Substitutions in a nanobody against a bacterial glycosyl transferase

The target is a bacterial glycosyl transferase, a sugar-transferring enzyme, or possibly one domain of it. The site combines helix faces, exposed strands and neighbouring loops, with a mix of hydrophobic and charged side chains. The binder is a 115-residue nanobody, numbered sequentially along its chain. All structures and binding outcomes here are computed, and none is measured.

Target sequence: MAFVEAQAQQRYRPRPPVPEPARPRLSIVIPTWNGGHKLSATLTHLRDFRARLDFSSEIVVVDDCSERSTQRIAIAFAENNDSTVVLRNETNRGKGHAVARGMLHASGDYRIFVDSDLAYPSCQINKLLLALEAGSDLAIACRVLPESRYVMSPTFFHYLYTRHLMSRLFNLLSQQILLPGILDTQAGLKGFTARAAEIVFSRQTLCGFGFDLECLFIARLHGLKIEQVPVDFYYSDEPSTISFARHGAGMLMDLLRVRLNGARGIYA

Starting nanobody: QVQLQESGGGLVQAGGSLRLSCAASGSISGNDSMTWYRQAPGKQREWVATMNRNGVEFYASSVEGRFTLSRDNAKNTVYLQMNSLKPEDTAVYYCNLVYRGREYWGQGTQVTVSS

This is the structural model for those sequences.
């Protein structure tokens, strides 16, 4: 095994081999940055979800250089729950980087990433898994399908109307430029077969929130079958309108960057 | 506890080759993932290559075709063969192992490619 053969002091003596853990059927990848108690709640729900599965699973938490309280939550969870690992970035690298790192580490036959913000009940994971088991290469949550359900606070009515309209306009542009037929590119719940994850995340270049566009575009270029799955979802925290507008501008730049990268053959 | 030690770095002219080694101490299985990262001066650490638990190898597009992973389970060592080196490959290279739910990092080995 990896040895200290060139070690100046001495060669360490390896301990007897430990039996290898079973290869999981499902890997759940959770990117987190300063998630705090939301991460704790997400992990608890996923632990309970995993306990009901009749097949093996693992959890991969990718801590994108969170403050100490979030870091402690992740570490404590991994120490108290089997088949759980925490990967920690030394600096904040962005959600796309964290997802890619987790997906490349994961060893499951099916790999699903989920945001640590409680937006999706854990049972929605089963919907994605069923689509993947039925032959799709990707299964992505699609919040705009007629069967999808969401909960919205009345106090945000005007705020959410403007955001919904802008999101619809962005998606129309995305469909025209990159991803015809994909109705929701940004949902924080997406699943992949092992092969699809390996193809997509080994080619990913975007580290931030635009990575969703890039991943779907790479999948399309490689002929992977993308299933859009209706989901139940919640909004737990609402960002400001200014923050949403700034993310929208960055998303437009990422849209164009992905199109250019595709034209230049970067994703081949 | 597992400790990782990288070696094999050094100075090489463009077009040359180096082989990096990452030796693990302690009791480990050969099936956990091993990853190489690199960090150039003034830049963030970036992913280079992974050998996953299934033995499947993945490479960043910037190094694909030039770098090759291999593993010697008897020595608990993973190798990164780096061919056709370019000045932009100059960086400190870090080995990362995830074993039994814990992440381990080596101290890094310097690779310098002169033009």
């Amino acid at each position: 095994m990896a040895f200290v053969e060139a070690q100046a002091q001495q060669r360490y003596r390896p301990r007897p081999p430990v039996p290898e853990p079973a290869r999981p059927r499902l890997s759940i990848v959770i990117p987190t940055w300063n998630g705090g108690h939301k991460l704790s709640a997400t992990l608890t729900h996923l632990r309970d979800f995993r306990a009901r599965l009749d097949f093996s699973s693992e959890i991969v938490v990718v801590d994108d250089c969170s403050e100490r309280s979030t870091q402690r939550i992740a570490i404590a969870f991994a120490e108290n729950n089997d088949s759980t690992v925490v990967l920690r970035n030394e600096t904040n690298r962005g959600k796309g980087h964290a997802v890619a790192r987790g997906m490349l580490h994961a060893s499951g036959d099916y790999r699903i990433f989920v945001d640590s913000d409680l937006a999706y009940p854990s049972c929605q994971i089963n919907k994605l898994l069923l689509a993947l088991e039925a032959g799709s290469d990707l299964a992505i949550a699609c919040r705009v399908l007629p069967e999808s359900r969401y909960v919205m606070s009345p106090t945000f009515f005007h705020y959410l109307y403007t955001r919904h309209l802008m999101s619809r306009l962005f998606n129309l542009l995305s469909q025209q430029i990159l991803l015809p037929g994909i109705l929701d590119t940004q949902a924080g719940l997406k699943g992949f077969t092992a092969r699809a994850a390996e193809i997509v995340f080994s080619r990913q270049t975007l580290c931030g929130f635009g990575f969703d566009l890039e991943c779907l575009f790479i999948a399309r270029l490689h002929g992977l079958k993308i299933e859009q799955v209706p989901v139940d979802f919640y909004y737990s925290d609402e960002p400001s309108t200014i923050s949403f507008a700034r993310h929208g501008a960055g998303m437009l730049m990422d849209l164009l960057r992905v199109r250019l990268n595709g034209a230049r053959g970067i994703y081949a | 506890q597992v400790q990782l030690q990288e070696s094999g770095g050094g100075l090489v002219q463009a077009g040359g080759s180096l082989r990096l080694s990452c030796a693990a101490s302690g009791s480990i299985s050969g099936n956990d993932s091993m990853t190489w990262y690199r960090q150039a001066p003034g830049k963030q650490r970036e992913w280079v290559a992974t050998m996953n638990r299934n033995g499947v190898e993945f490479y960043a597009s910037s190094v694909e075709g030039r770098f090759t992973l291999s593993r010697d389970n008897a020595k608990n060592t993973v190798y990164l063969q780096m061919n056709s080196l370019k000045p932009e490959d100059t960086a400190v290279y870090y080995c990362n192992l995830v074993y039994r739910g814990r992440e381990y990092w080596g101290q890094g080995t310097q690779v310098t490619v002169s033009s």

In the starting model, the nanobody's CDR3 lies against the target's V85, L87, R88, R101 and H105, and CDR1 also reaches H105. CDR2 meets the target's R23, E58, S107 and E198, while the framework engages its E90, T91, R93, R101, L104 and S202. Each variant is built on the best design so far and compared with it, and substitutions always refer to the nanobody.

Benchmarked against the starting design, the S29Y+V56I variant ranks lower for predicted binding. S29 in CDR1 has no lasting contact with the target, and V56 in CDR2 only grazes the target's E198. Both replacements add bulk, but the variant cannot be placed reliably on the target, so neither can be singled out. The starting design stays.

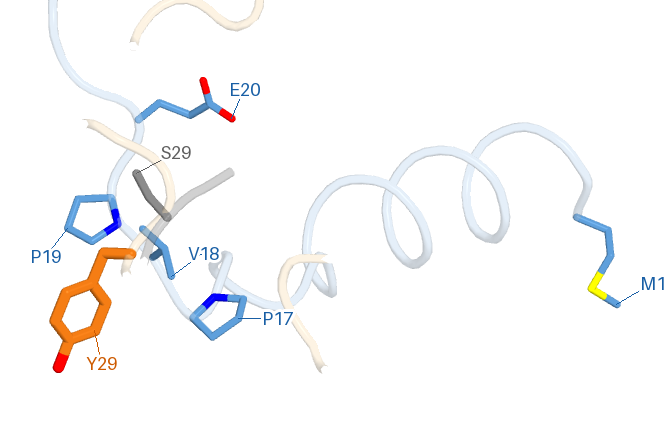
S29Y near target residues V18, P19 and E20, with the old side chain in gray, the new one in orange and the target's residues in blue. Throughout, dashed lines are the polar contacts of just the one model drawn; the text goes by what most predictions agree on, which may be fewer bonds.

With R53A in place, predicted binding falls. R53 in CDR2 forms a salt bridge with the target's E58 and a hydrogen bond to its S107. Alanine has neither the reach nor the charge for these side-chain interactions, and the model no longer settles on a binding mode. The arginine probably helps anchor the loop, and it is retained.

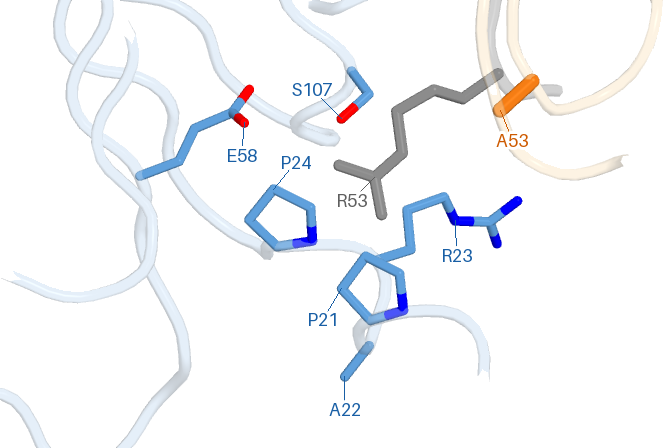
R53A overlaid on the earlier design's pose, with target residues including R23, E58 and S107.

Carrying S27A+R100L, the binder is predicted to bind worse than the starting design. Neither S27 in CDR1 nor R100 in CDR3 touches the target consistently, yet replacing them with nonpolar residues leaves the docking uncertain. The contacts do not explain this, and the pair is dropped.

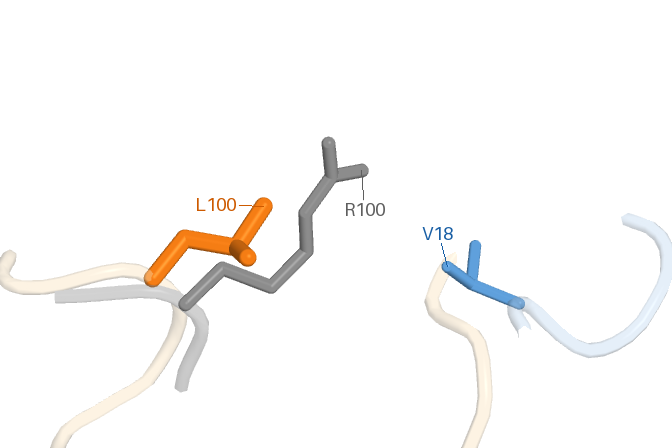
R100L overlaid on the earlier design's pose, near target residue V18.

The modelled interface after S29L is plausibly about as stable as before. The nanobody sits somewhat differently, but leucine, like serine, finds no regular partner on the target. A larger hydrophobic side chain seems to be tolerated here without adding anything, so the starting design stays.

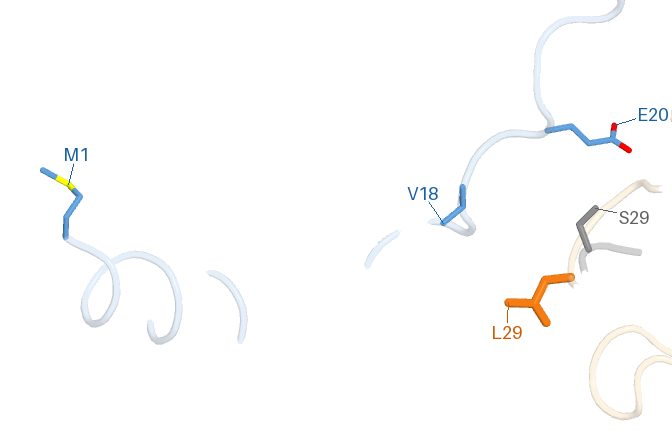
S29L with target residues M1, V18 and E20.

With N54A+V56S, the predicted complex seems more tightly bound. Both positions are in CDR2. A54 rests against the target's R23 as asparagine did, and S56 lightly brushes R23 as well as E198. The nanobody repositions, bringing its N52 against the target's S107 and its F58 against the target's L104, while R53 loses its hydrogen bond to S107. Smaller side chains may let the loop seat better, though their shares cannot be separated. This becomes the best design so far.

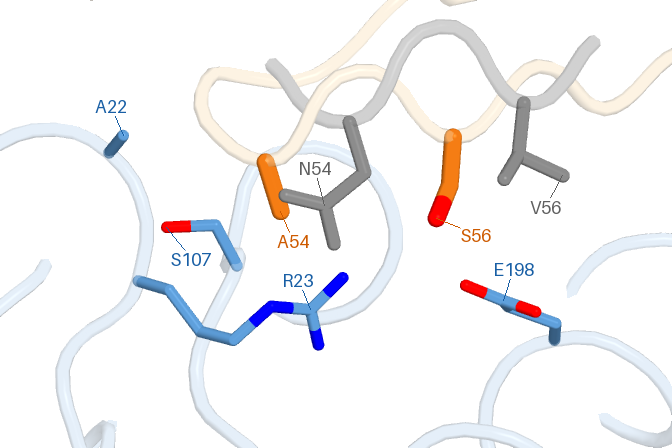
N54A+V56S with target residues A22, R23, S107 and E198.

Predicted binding strength for the G30A+R53Y variant seems far lower than for the best design so far. G30 in CDR1 is not a regular contact, whereas R53 now hydrogen-bonds to the backbone of the target's P21 and keeps its salt bridge with E58. Tyrosine cannot supply that positive charge, and no dependable placement emerges. Losing the arginine is the likely cause, given R53A, although alanine might also restrict CDR1. Neither is kept.

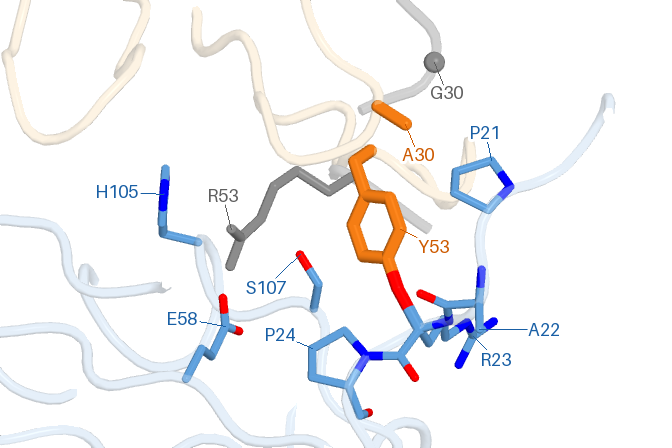
G30A+R53Y with target residues including P21, E58, H105 and S107.

Benchmarked against the best design so far, the S56R variant ranks lower in the binding prediction. Where serine only skims the target's R23 and E198, arginine forms a salt bridge with E198. One possible reason for the decline is that an exposed salt bridge gains too little to pay for ordering a long side chain near the target's positively charged R23. Serine stays.

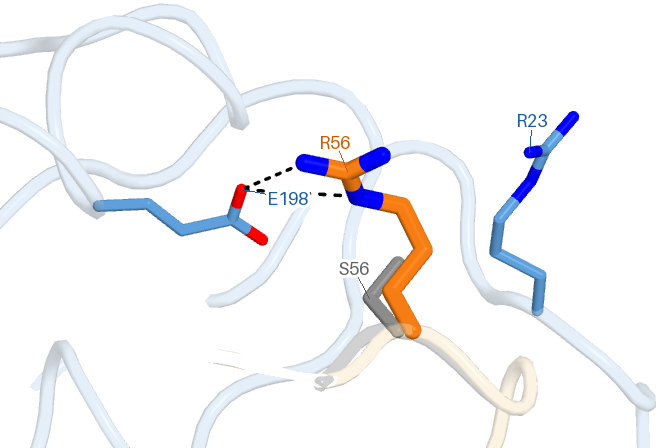
S56R with target residues R23 and E198.

With V98S+E103D in place, predicted binding falls sharply. In CDR3, V98 sits against the target's V85 and H105. E103 lies along the target's L87, hydrogen-bonds to the backbone of R88 and forms a salt bridge with R101. Serine gives up hydrophobic surface, and aspartate keeps the charge but is one carbon shorter. Either could explain why the variant has no well-defined position on the target, and both are discarded.

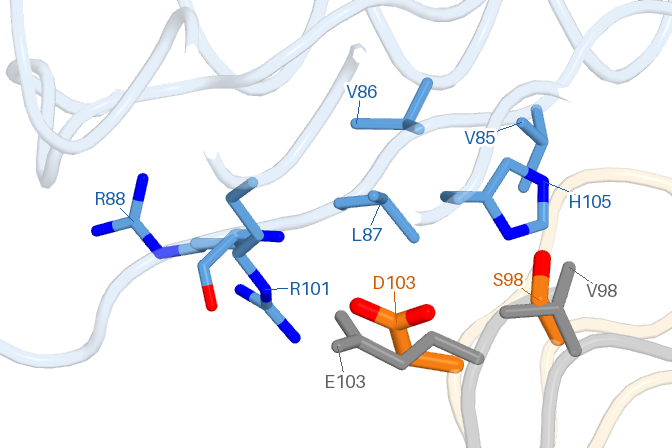
V98S+E103D overlaid on the earlier design's pose, with target residues including V85, L87, R88, R101 and H105.

Carrying S33T, the binder is expected to bind better than the best design so far. Serine at this CDR1 position hydrogen-bonds to the target's H105, while threonine nestles against it. The added methyl group plausibly gives a closer fit to the histidine ring, enough to outweigh the loss of the contact between the nanobody's N52 and the target's S107. T33 is carried forward.

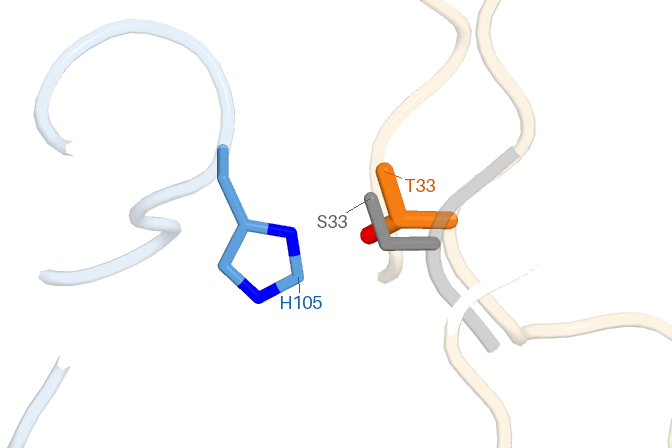
S33T with target residue H105.

The modelled interface after G101I is plausibly much less stable. The nanobody's G101 in CDR3 just skirts the target's strand at T84, V85 and V86, whereas isoleucine leans on the target's A78 and E79. T33 gains a hydrogen bond to H105, and V98 exchanges V85 for L87. However, E103 loses its packing against L87, and R53 loses its bond to the P21 backbone. The branched side chain seems to displace CDR3 from its fit along the strand, so glycine stays.

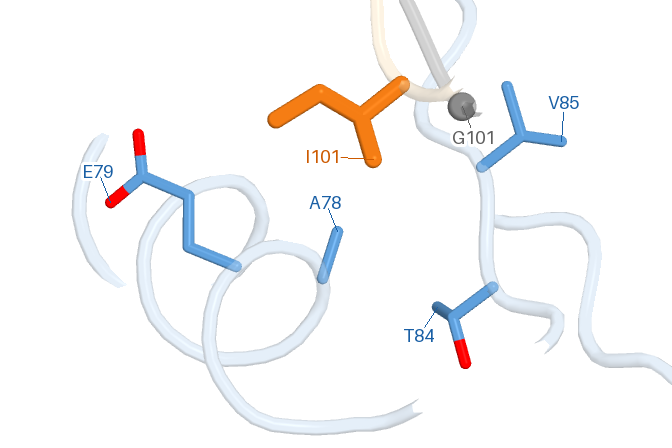
G101I with target residues A78, E79, T84 and V85.

With S56I+G101R, the predicted complex seems far more loosely bound. S56 has no persistent contact in the current design, and G101 lies close to the target's strand. The variant's docking is unresolved. Crowding at nanobody position 101 would agree with G101I, but isoleucine at 56 also appeared in an earlier unfavorable pair and may contribute. Both are dropped.

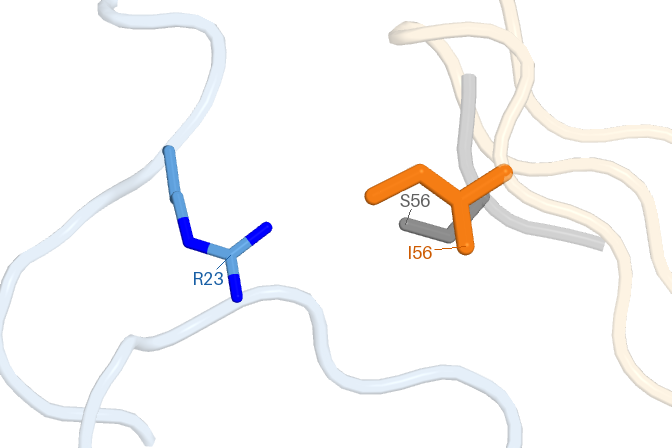
S56I overlaid on the earlier design's pose, near target residue R23.

Predicted binding strength for the R53F variant seems far lower than for the best design so far. In that design, R53 forms a salt bridge with the target's E20, hydrogen-bonds to the P21 backbone and lies against A22. Phenylalanine offers bulk without charge or hydrogen-bond donors, and the model finds no convincing arrangement. This suggests that filling the space is not enough, and R53 stays.

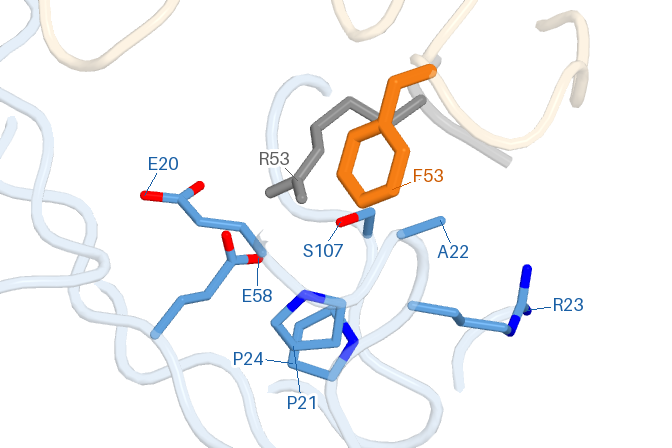
R53F overlaid on the earlier design's pose, with target residues including E20, P21, A22 and E58.

Benchmarked against the best design so far, the R53G+Y59V variant ranks far lower for predicted binding. Glycine removes the side chain that holds the target's E20, P21 and A22, while valine replaces a CDR2 tyrosine that only grazes the target's S202. The complex is again poorly defined. The earlier results make the arginine the main suspect, although Y59V is not tested alone. Neither is adopted.

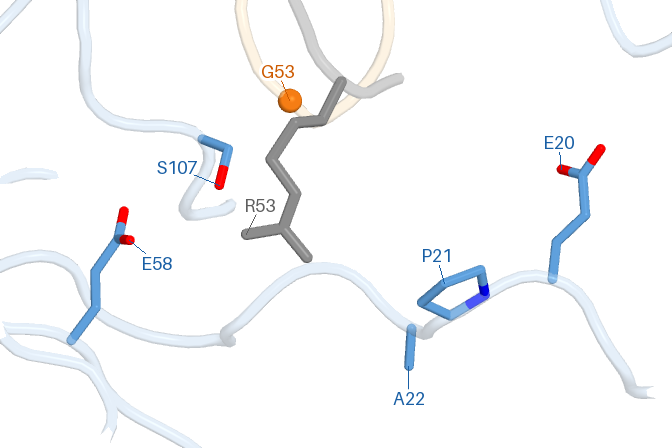
R53G with target residues E20, P21, A22, E58 and S107.

With N31S+F58T in place, predicted binding rises substantially. Position 31 in CDR1 has no stable contact with either side chain. The nanobody's F58 lies against the target's L104 and E198, while the smaller T58 keeps only L104, and N52 regains its contact with the target's S107. Removing the ring may let CDR2 settle more comfortably, but an indirect effect of S31 is also possible. Both go into the new best design so far.

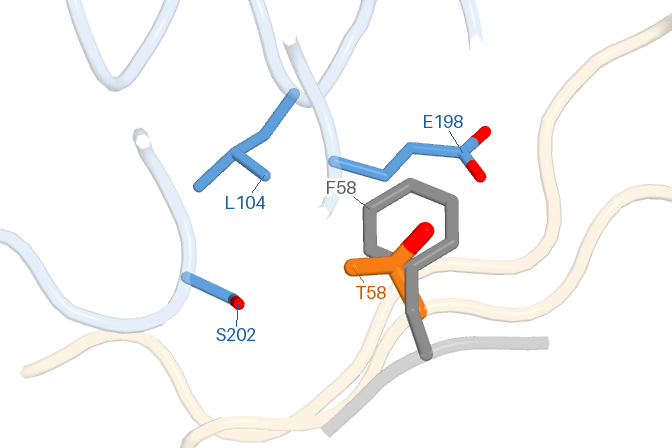
F58T with target residues L104, E198 and S202.

Carrying T50S+E103I, the binder is predicted to bind much worse than the best design so far. T50 in CDR2 makes only marginal contact with the target's L104. Isoleucine at nanobody position 103 could in principle cover the target's L87, but it cannot reproduce glutamate's bonds to R101 and the R88 backbone. Their loss is a plausible reason that the variant cannot be docked with any certainty, though T50S may share in it. The pair is dropped.

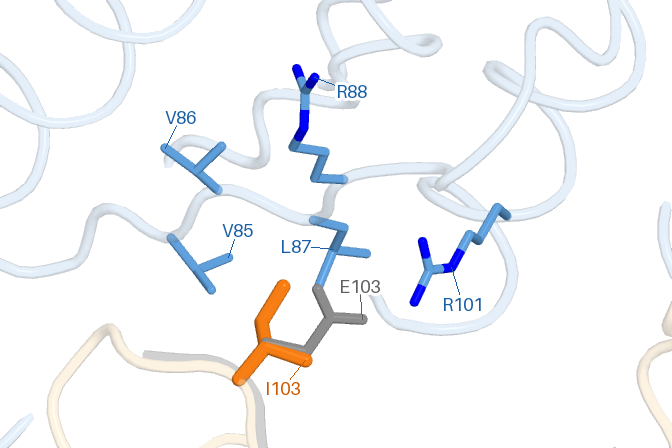
E103I overlaid on the earlier design's pose, with target residues including L87, R88 and R101.

The modelled interface after T58I is plausibly about as stable as before. Isoleucine keeps the contact with the target's L104 and also reaches E198, as phenylalanine did. Touching E198 therefore seems neither a clear benefit nor a penalty in itself, and the threonine hydroxyl appears dispensable. T58 stays.

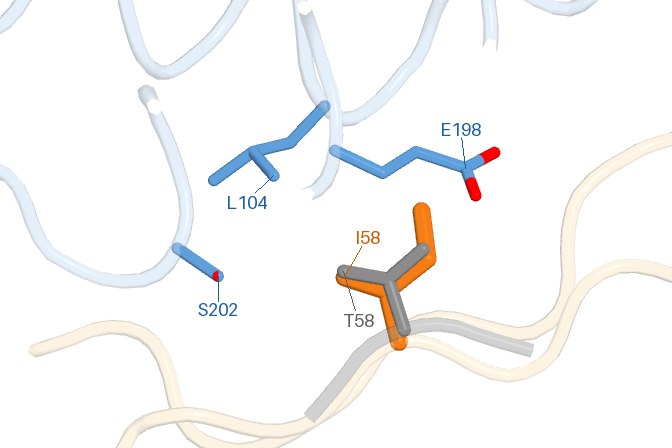
T58I with target residues L104, E198 and S202.

With T58K+V98A, the predicted complex seems much more loosely bound. Lysine puts a long, charged side chain where threonine meets the target's hydrophobic L104, and alanine trims the valine that fits against the target's V85 and H105. No trustworthy binding mode results, so any pairing of lysine with the target's E198 remains speculation. Either substitution could be responsible, and neither is kept.

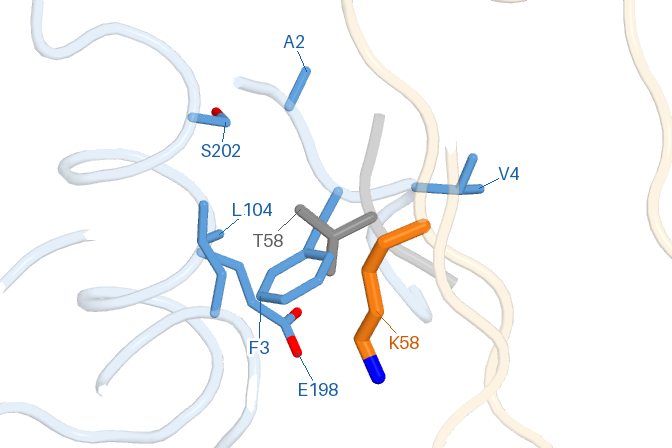
T58K with target residues including L104, E198 and S202.

The best design overall carries N31S+S33T+N54A+V56S+F58T. It is predicted to bind far better than the starting nanobody, and its interface is modelled with confidence.

Final nanobody: QVQLQESGGGLVQAGGSLRLSCAASGSISGSDTMTWYRQAPGKQREWVATMNRAGSETYASSVEGRFTLSRDNAKNTVYLQMNSLKPEDTAVYYCNLVYRGREYWGQGTQVTVSS

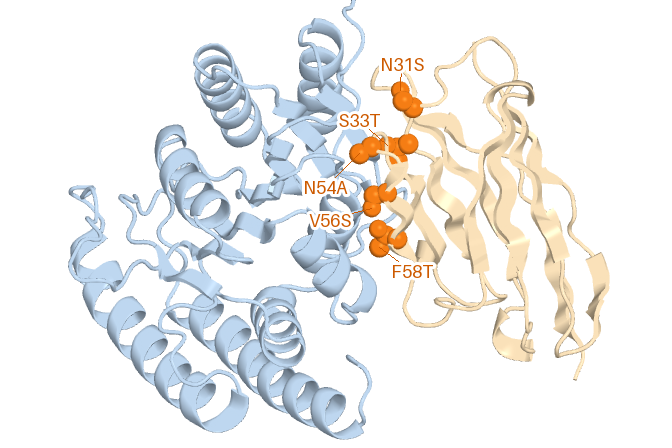
The final complex, with the target in pale blue, the nanobody in pale orange and the side chains that differ from the start as orange spheres.

For this target, the predictions favor a binder with arginine at position 53, where it finally pairs with the target's E20 and E58 and bonds to the P21 backbone. Every variant lacking it fares worse, whether the replacement is small or aromatic. In CDR3, they favor glycine at 101 beside the target's strand, V98 against the target's V85 and H105, and E103 reaching its L87, R88 and R101, although those last two positions are changed only in pairs. The framework holds the target's R101 through Y37, its R93 through Q44 and R45, and its L104 and S202 through W47, and none of these is varied.

Around those anchors, the predictions favor compact side chains: T33 against the target's H105, A54 against its R23, S56 hydrogen-bonded to its E198 in the final model, and threonine or isoleucine at 58 against its L104. They argue against bulk at binder position 101, against shortening or neutralizing the CDR3 contact residues, and against adding arginine at 56 merely to gain a salt bridge.